# Designing a nanobody against a DUF6869 domain-containing protein

The target is a DUF6869 domain-containing protein from Gammaproteobacteria.

Target sequence: MSDDSIDEWWKGISDKSLCEFIQKWFAEIDLDDEENTPRGSDVVMMNFLASDEFQWSFIIKVFELAYDARHLETMAAGPVEHLLAFHGDKYISEIETLSSANENFAWMMTGVWQHKMSDEVWARVQKIQGSCEQ

Starting nanobody, numbered sequentially along the chain: QVQLQESGGGLVQAGDSLRLSCTTSGSLRSFLLVGWFRQAPGEEREFGASINTGSKAYYADSVKGRFTISRDNAKNTVYLQMNSLKAEDTAVYYCAAIPRRSRRSLSEFAYWGQGTQVTVSS

A model of the two together, with the target as the first chain:
Amino acid sequence: MSDDSIDEWWKGISDKSLCEFIQKWFAEIDLDDEENTPRGSDVVMMNFLASDEFQWSFIIKVFELAYDARHLETMAAGPVEHLLAFHGDKYISEIETLSSANENFAWMMTGVWQHKMSDEVWARVQKIQGSCEQ
Amino acid sequence: QVQLQESGGGLVQAGDSLRLSCTTSGSLRSFLLVGWFRQAPGEEREFGASINTGSKAYYADSVKGRFTISRDNAKNTVYLQMNSLKAEDTAVYYCAAIPRRSRRSLSEFAYWGQGTQVTVSS
Repeated sequence: MSDDSIDEWWKGISDKSLCEFIQKWFAEIDLDDEENTPRGSDVVMMNFLASDEFQWSFIIKVFELAYDARHLETMAAGPVEHLLAFHGDKYISEIETLSSANENFAWMMTGVWQHKMSDEVWARVQKIQGSCEQ
Repeated sequence: QVQLQESGGGLVQAGDSLRLSCTTSGSLRSFLLVGWFRQAPGEEREFGASINTGSKAYYADSVKGRFTISRDNAKNTVYLQMNSLKAEDTAVYYCAAIPRRSRRSLSEFAYWGQGTQVTVSS
């Protein structure tokens, strides 16, 4: 029986526990075990239930800790796409800044698709993606 | 093709219980998450509850403690048991799913049923 306070980790998690969570999520990605992805489910639900400010700080921490292309691909297709689809107006300028400053961030952004993103936000994402392709 | 079929909606009185079912056209194990969203008239669609492959459940604050989501893999069906219903629970309830390993579904629920009406009279 799970503790409801653990299921809402995005409401009050220490930096240490967040890092440990992210490391467990990367281990799921690394093992590629389709039957056993509880942390992947937690991340998806965080995107729907957490504040956009927490979603943003989660993205930043994931990027800081990532060490494999699959981590970057997974964060692009999940947390980053979700943030831009629902909060793109607020965060697209910061994402442009990070992409200009860090080529790995720009590369991660090539994994982002439009989905429910506004046309204006998407056009700015495409600019990032086009600069990465040269 | 993924198809989600809801059933069990209807008209009930405040305080009553109702159970919704969502049957998937393929194996329920092919989904990372299956769950329920709801939409009241004039409102945006909102998350209600979901359940992952390992039977871990997630709930919106507005339904926590009153709704219980469960799954039956043999029947490819997810259930939403709704207890202590209130007038504010009146909505169309949609089954929705995120397929496993799909890049396109990691940011949102990609598959949707047609919805079933739940009406709670006071």

All structures and binding effects described here come from computation, and none has been measured.

## CDR3 and the neighbouring loops

The first step is S105P in the binder's CDR3, and predicted affinity is essentially unchanged. The serine has no consistent partner, while the proline rests against target T74. Nearby, binder S102 comes to touch target E34, and binder R104 meets target A77. These additions bring no clear gain, so the starting design remains the incumbent, the best design so far.

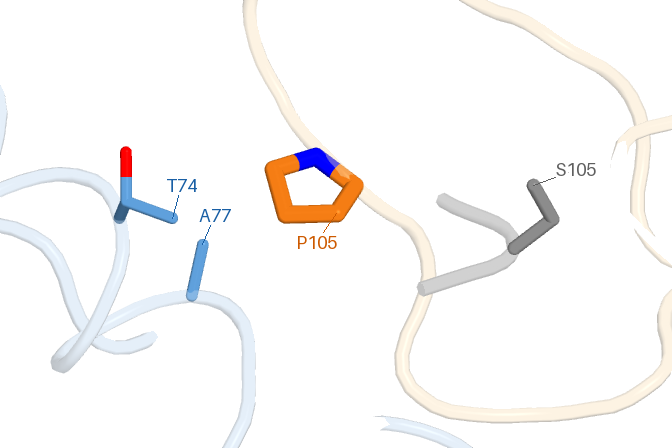
S105P near target T74 and A77, with the old binder overlaid on the new pose, the old side chain gray, the new one orange and target residues blue. Dashes in these pictures mark polar contacts in a single prediction; the text counts only contacts that most of the models share.

A57G/L106V, spanning CDR2 and CDR3, is expected neither to help nor to hurt. Alanine and glycine alike only graze target D7. The leucine brushes target V44 and T74, whereas the shorter valine settles against target H115. Neither original side chain seems to contribute much, and the incumbent stays.

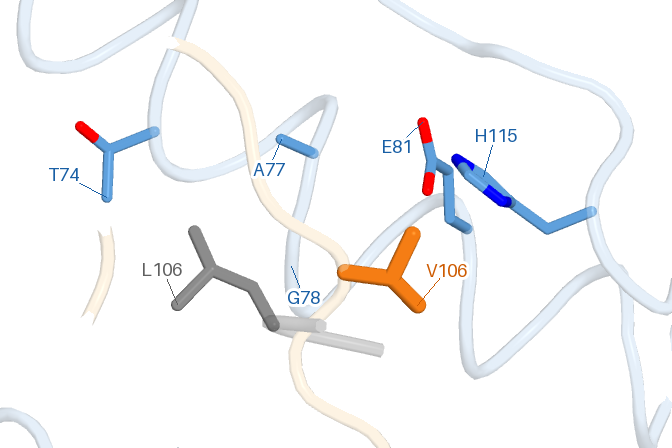
L106V with target T74, A77, G78, E81 and H115.

With L33S/R104Y, predicted affinity falls steeply. Binder L33, in CDR1, lies against S41, V44 and M45 on a target helix, and the small, polar serine keeps only a faint touch on M45. In CDR3, the tyrosine gives up the arginine's contact with target W113 and hardly reaches H115. Added contacts from binder K56 and Y58 do not compensate. Uncovering the nonpolar helix face is a plausible cause, though either replacement could be responsible.

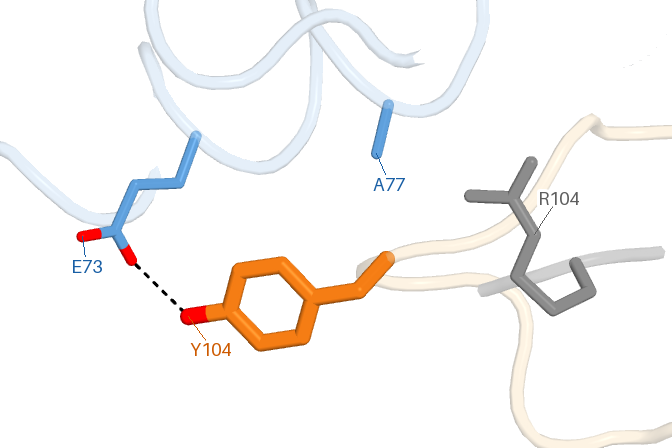
R104Y near target E73 and A77, with the old binder overlaid on the new pose.

The CDR3 pair R104F/S107T is about level with the incumbent by the score and is not kept. The phenylalanine finds no lasting partner, so the contact with target W113 is again lost. The threonine trades the serine's hydrogen bond to target E81 for packing against E81, H82 and A85. Either these changes offset each other or both matter little, which turns suspicion for the previous step toward L33S.

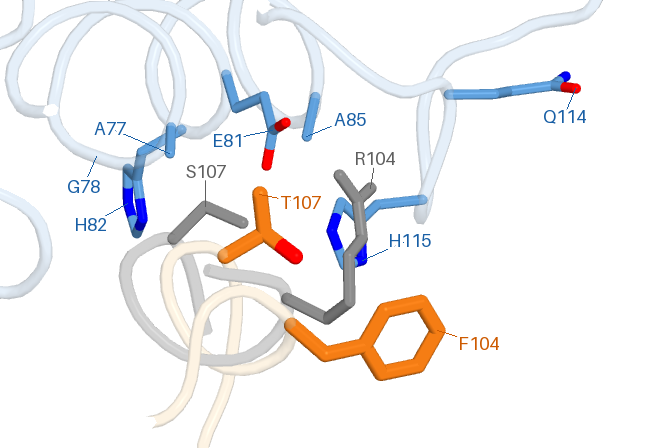
S107T and R104F with target residues including E81, H82, A85 and H115.

Y58R/R101H/S107I is predicted to destabilize the complex severely. The model cannot place this binder reliably, so only the old contacts can guide us. In CDR2, Y58 lies across target S41, D42 and M45 and hydrogen-bonds to both the side chain and backbone of D42. In CDR3, R101 only skims target E34, and S107 bonds to target E81. The tyrosine has the most to lose, but the step does not isolate it.

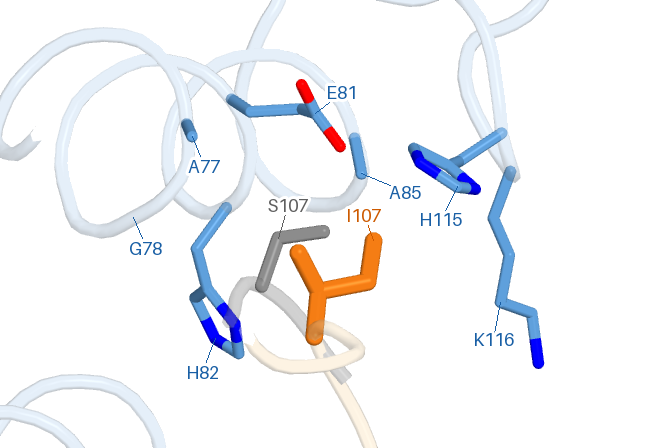
S107I with target residues including E81, H82, A85 and H115.

## Around the target's S41 helix

L32K, in CDR1, is expected to give a stronger binder, and it becomes the incumbent. The leucine sits loosely by target T37, S41 and V44, and the lysine is just as loosely placed by T37 and S41. Elsewhere, binder F37 gains contact with target F48, while binder N52 loses its hydrogen bond to target S41. These contacts do not explain the gain. A positive charge may simply suit this acidic target better than an underused leucine does.

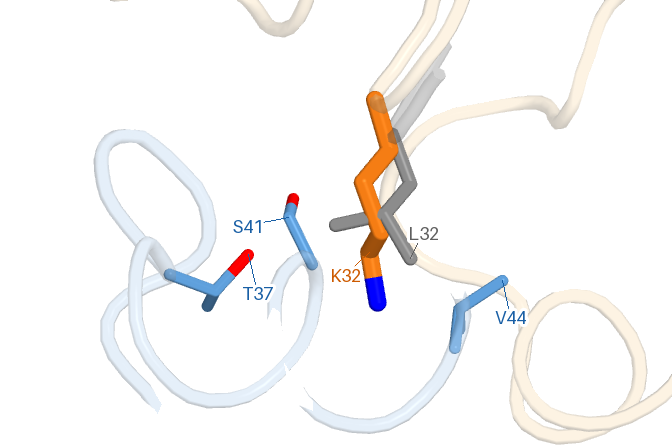
L32K beside target T37, S41 and V44.

Predicted affinity drops sharply with the CDR3 replacements L106H/S107L/F109L. In the incumbent, L106 touches target T74, S107 sits against target G78 and hydrogen-bonds to E81, H115 and the A77 backbone, and F109 rests on target F48. Afterwards the histidine merely grazes A77, L107 has no stable contact, and L109 only brushes H115. Binder R101 also leaves target E34. The loop seems to lose its polar and aromatic holds together.

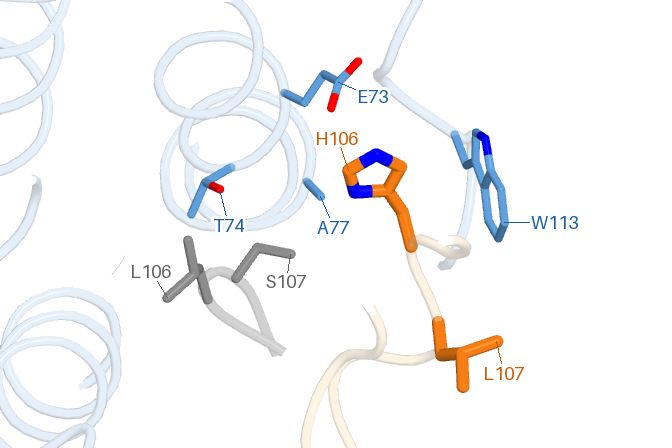
L106H and S107L near target E73, T74, A77 and W113, with the old binder overlaid on the new pose.

L33I/K56L/R103K, with a replacement in each CDR, is far inferior by the score. No trustworthy pose emerges. Isoleucine branches closer to the backbone than leucine and may fit poorly against target S41, V44 and M45. Replacing K56 removes a salt bridge to target D42, though it also removes a like charge near target R39. Binder R103 is only marginally engaged in this incumbent, so the other two replacements are the likelier culprits.

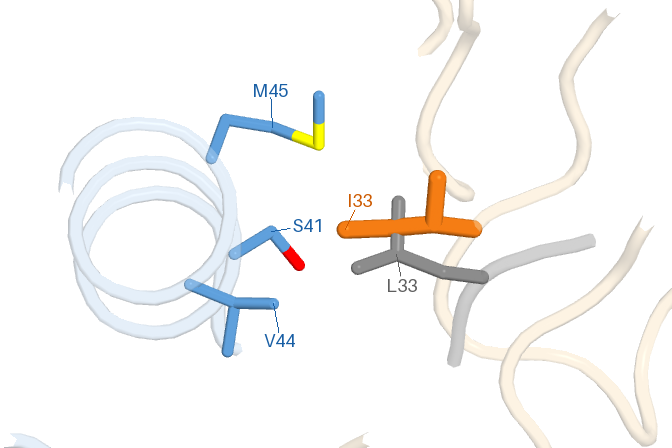
L33I against target S41, V44 and M45.

In CDR2, Y58T/Y59R is expected to hurt badly. Once more the binder has no dependable placement. Y59 makes only glancing contact with target L49, whereas Y58 covers target S41, D42 and M45 and bonds to D42. Threonine keeps a hydroxyl, but it probably lacks the reach and the broad surface to do the tyrosine's job.

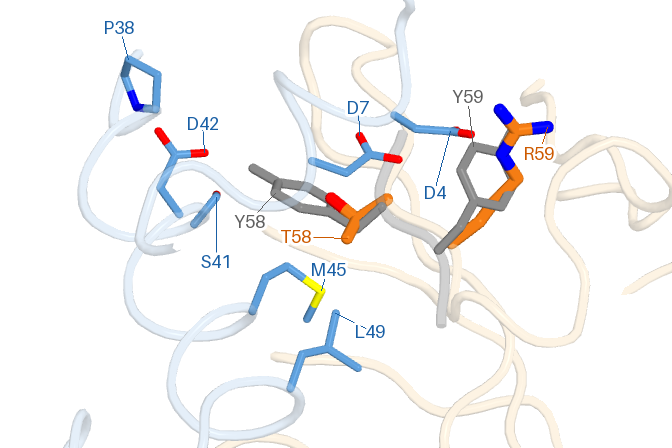
Y58T and Y59R with target residues including S41, D42, M45 and L49.

S50Y/Y59E/R103I, in CDR2 and CDR3, is expected to make a much weaker binder. The original residues all lie at the margins of contact: S50 by target M45, Y59 by target L49, and R103 by target E73, T74 and A77. The variant has no reliable pose, and the old contacts leave the loss unexplained. A tyrosine might crowd M45, or the shift toward negative charge might be unwelcome on an acidic target.

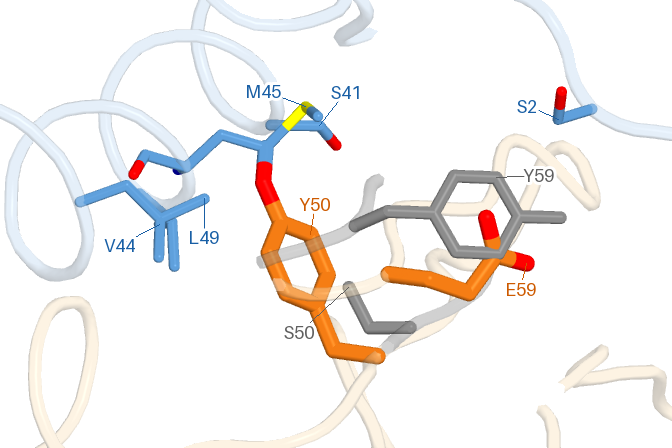
S50Y and Y59E with target residues including S41, V44, M45 and L49.

Y58L on its own is predicted to destabilize the complex greatly. It too leaves the pose undetermined, and here the loss belongs to one position. Leucine is hydrophobic, but it offers neither a flat ring for target S41, D42 and M45 nor a hydroxyl for D42. With the arginine and threonine variants, this suggests that the site needs the tyrosine's shape, its hydrogen bonding or both.

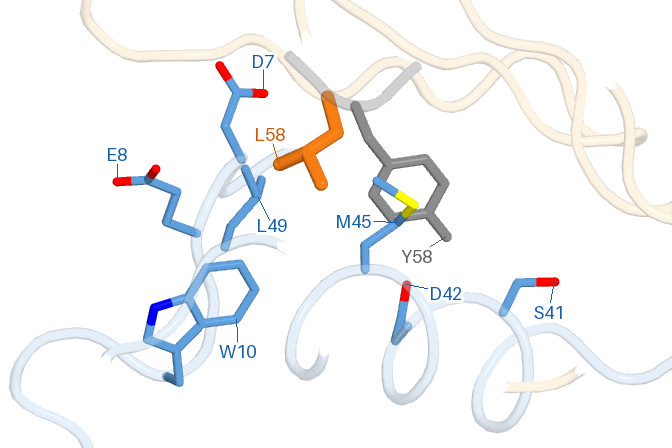
Y58L with target residues including S41, D42, M45 and L49.

## The acidic loop and the surface around target E81

Predicted affinity rises with T53R/R100L, which joins L32K in the new incumbent. In CDR3, R100 forms a salt bridge with target E35 and lies along E34 and E35, residues that the leucine only skims. In CDR2, however, R53 reaches what the threonine could barely approach: it lies against E35, pairs with its charge and hydrogen-bonds to its backbone. The salt bridge thus passes from one binder loop to another, perhaps with better geometry, although the two replacements are not tested separately.

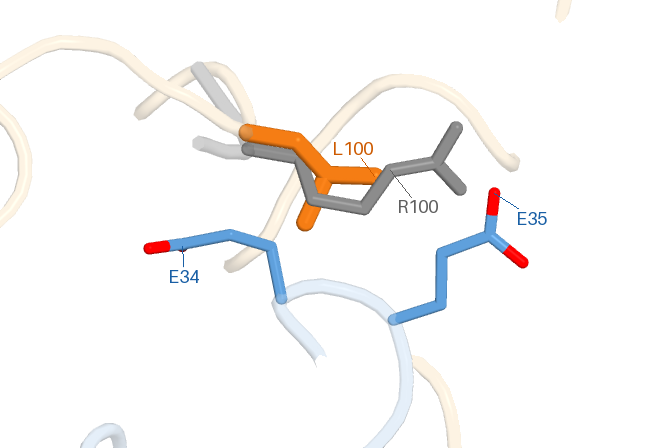
R100L beside target E34 and E35.

K56V/R103L is inferior to that design by the score. K56 is by now only lightly in touch with target I6, D7 and D42. R103, in contrast, lies against target A77 and W113, forms a salt bridge with E81 and bonds to the G111 backbone. Neither new side chain holds a contact, and binder K32 slips off target G40. New interactions from binder K64, S105 and L106 fall short of repaying this. The arginine looks like the greater loss.

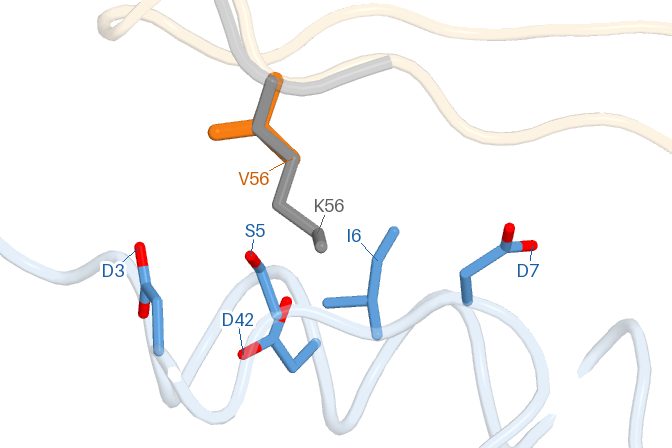
K56V with target residues including I6, D7 and D42.

R104S/S107F, in CDR3, is expected to hurt. In this incumbent, R104 forms a salt bridge with target E81, lies against W113 and H115, and hydrogen-bonds to H115; the serine retains none of this. At 107, hydrogen bonds to target A77 and H82 give way to a ring lying on target V44, T74 and G78. The new nonpolar contact apparently does not cover the polar losses.

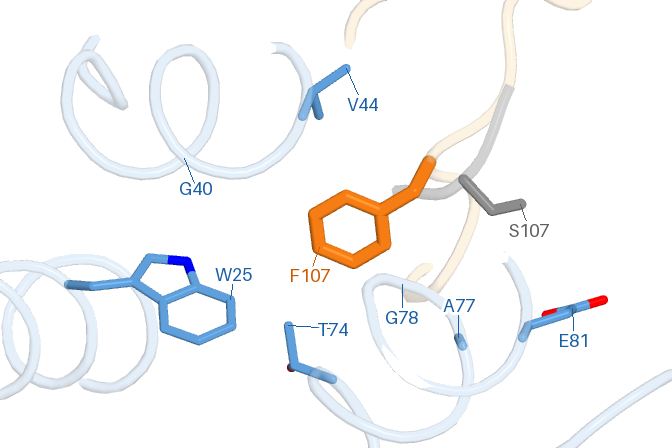
S107F with target residues including V44, T74 and G78.

With K32V/S105H/S107T, the design is expected to be a weaker binder. K32 now hydrogen-bonds to target T37 and lies against G40 and S41, while valine hardly reaches the surface. T107 keeps the contact with target G78 but not the serine's hydrogen bonds, and binder R103 loses its bond to the target G111 backbone. H105 does gain target W113, and binder L100 meets target E34. Since S107T was earlier part of a neutral pair, losing the useful lysine is a reasonable, though unproven, explanation.

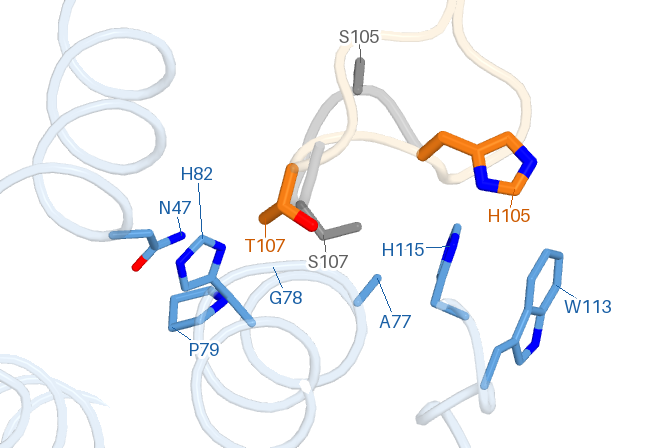
S107T and S105H with target residues including A77, G78, H82 and W113.

I98T/S102R/S107F, all in CDR3, is predicted to stabilize the complex and is carried forward. Position 98 loses only a faint contact with target V44. Where S102 had no regular partner, the arginine forms a salt bridge with target E81 and bonds to the A77 backbone. F107 gives up the serine's hydrogen bonds and spreads across target E81, H82, A85, F86, H115 and K116, a largely ring-lined surface well suited to an aromatic side chain.

The surroundings shift too. Binder R101 pairs with target D32 and packs less on E34, binder R103 lets go of target G111, binder K32 leaves target G40, and binder K56 comes near the like-charged target R39. Notice that S107F lay on a different patch when combined with R104S. Its value probably depends on how the rest of the loop positions it, so the gain belongs to the three replacements together.

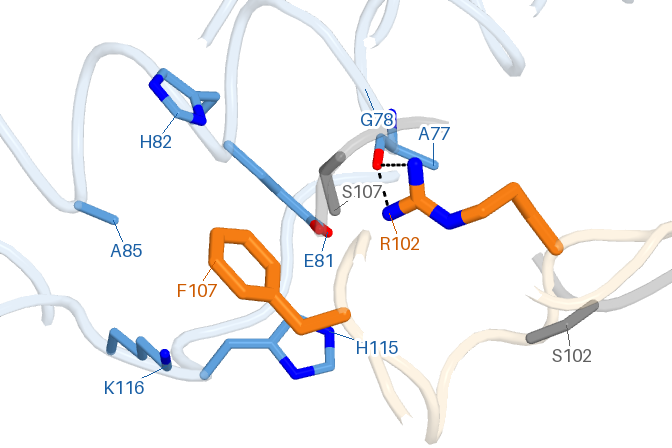
S107F and S102R with target residues including A77, E81, H82, A85 and H115, with the old binder overlaid on the new pose.

## The patch around target M45 and F48

L33Q alone makes predicted affinity fall a long way. Of the leucine's contacts with target S41, V44 and M45, the glutamine keeps only M45. Binder K32 also leaves target S41, and binder R53 loses its bond to the target E35 backbone, so the disturbance spreads. Serine and isoleucine at 33 also appeared in much poorer designs, which suggests that both the hydrophobicity and the shape of leucine matter.

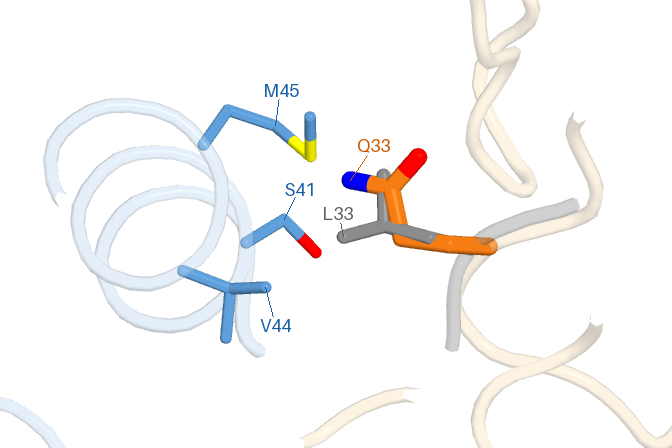
L33Q against target S41, V44 and M45.

The CDR3 pair L100K/F109W is expected to hurt considerably, and the incumbent stands. The lysine keeps the contact with target E34 and adds a salt bridge to E35. The tryptophan keeps target F48 but loses M45. Binder R104 also loses its backbone hydrogen bond with target H115, binder F107 leaves target E81, and binder E108 leaves target F48. The larger ring may be displacing the loop, though the lysine cannot be cleared of blame.

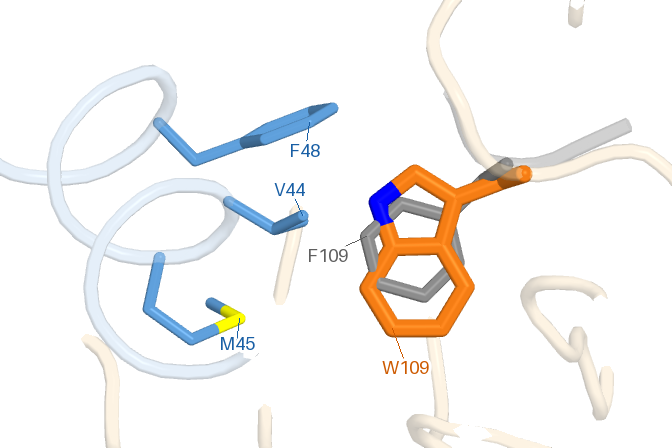
F109W with target V44, M45 and F48.

## The interface as a whole

The best design carries L32K/T53R/I98T/R100L/S102R/S107F. It is far superior to the starting nanobody by the score, and its interface is modelled with confidence.

Final sequence: QVQLQESGGGLVQAGDSLRLSCTTSGSLRSFKLVGWFRQAPGEEREFGASINRGSKAYYADSVKGRFTISRDNAKNTVYLQMNSLKAEDTAVYYCAATPLRRRRSLFEFAYWGQGTQVTVSS

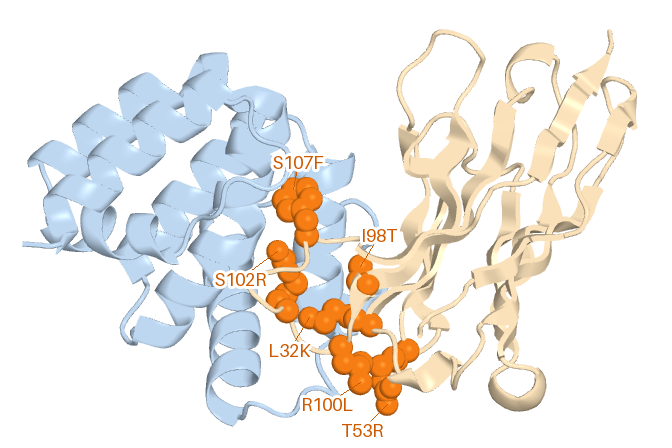
The whole final complex, with the target pale blue, the binder pale orange and side chains that differ from the start shown as orange spheres.

The predictions favor a binder that covers the target surface running from S41 to L49. Binder L33 and Y58 have the clearest support, since a single replacement of either is very costly: keep a leucine against target V44 and M45, and a tyrosine that both packs on the helix and bonds to D42. Binder F37, F47 and F109 add aromatic cover for target M45, F48 and L49, and designs with a smaller or larger residue at 109 fare poorly.

Around this core, the predictions favor well-placed positive side chains: binder R53 for target E35, R101 for target D32 and E34, R102 for target E81, and K56 for target D42. Lysine is also preferred to leucine at binder position 32. A phenylalanine at 107 suits the surface around target H82, F86 and H115 when accompanied by T98 and R102, with R104 retained beside target W113.

What the predictions discourage is a polar residue at 33, removal of the tyrosine at 58, and stripping CDR3 of arginines that engage target E81. They also caution against judging a replacement by one new contact, because an added salt bridge or ring can come with a loss of fit across the rest of the loop.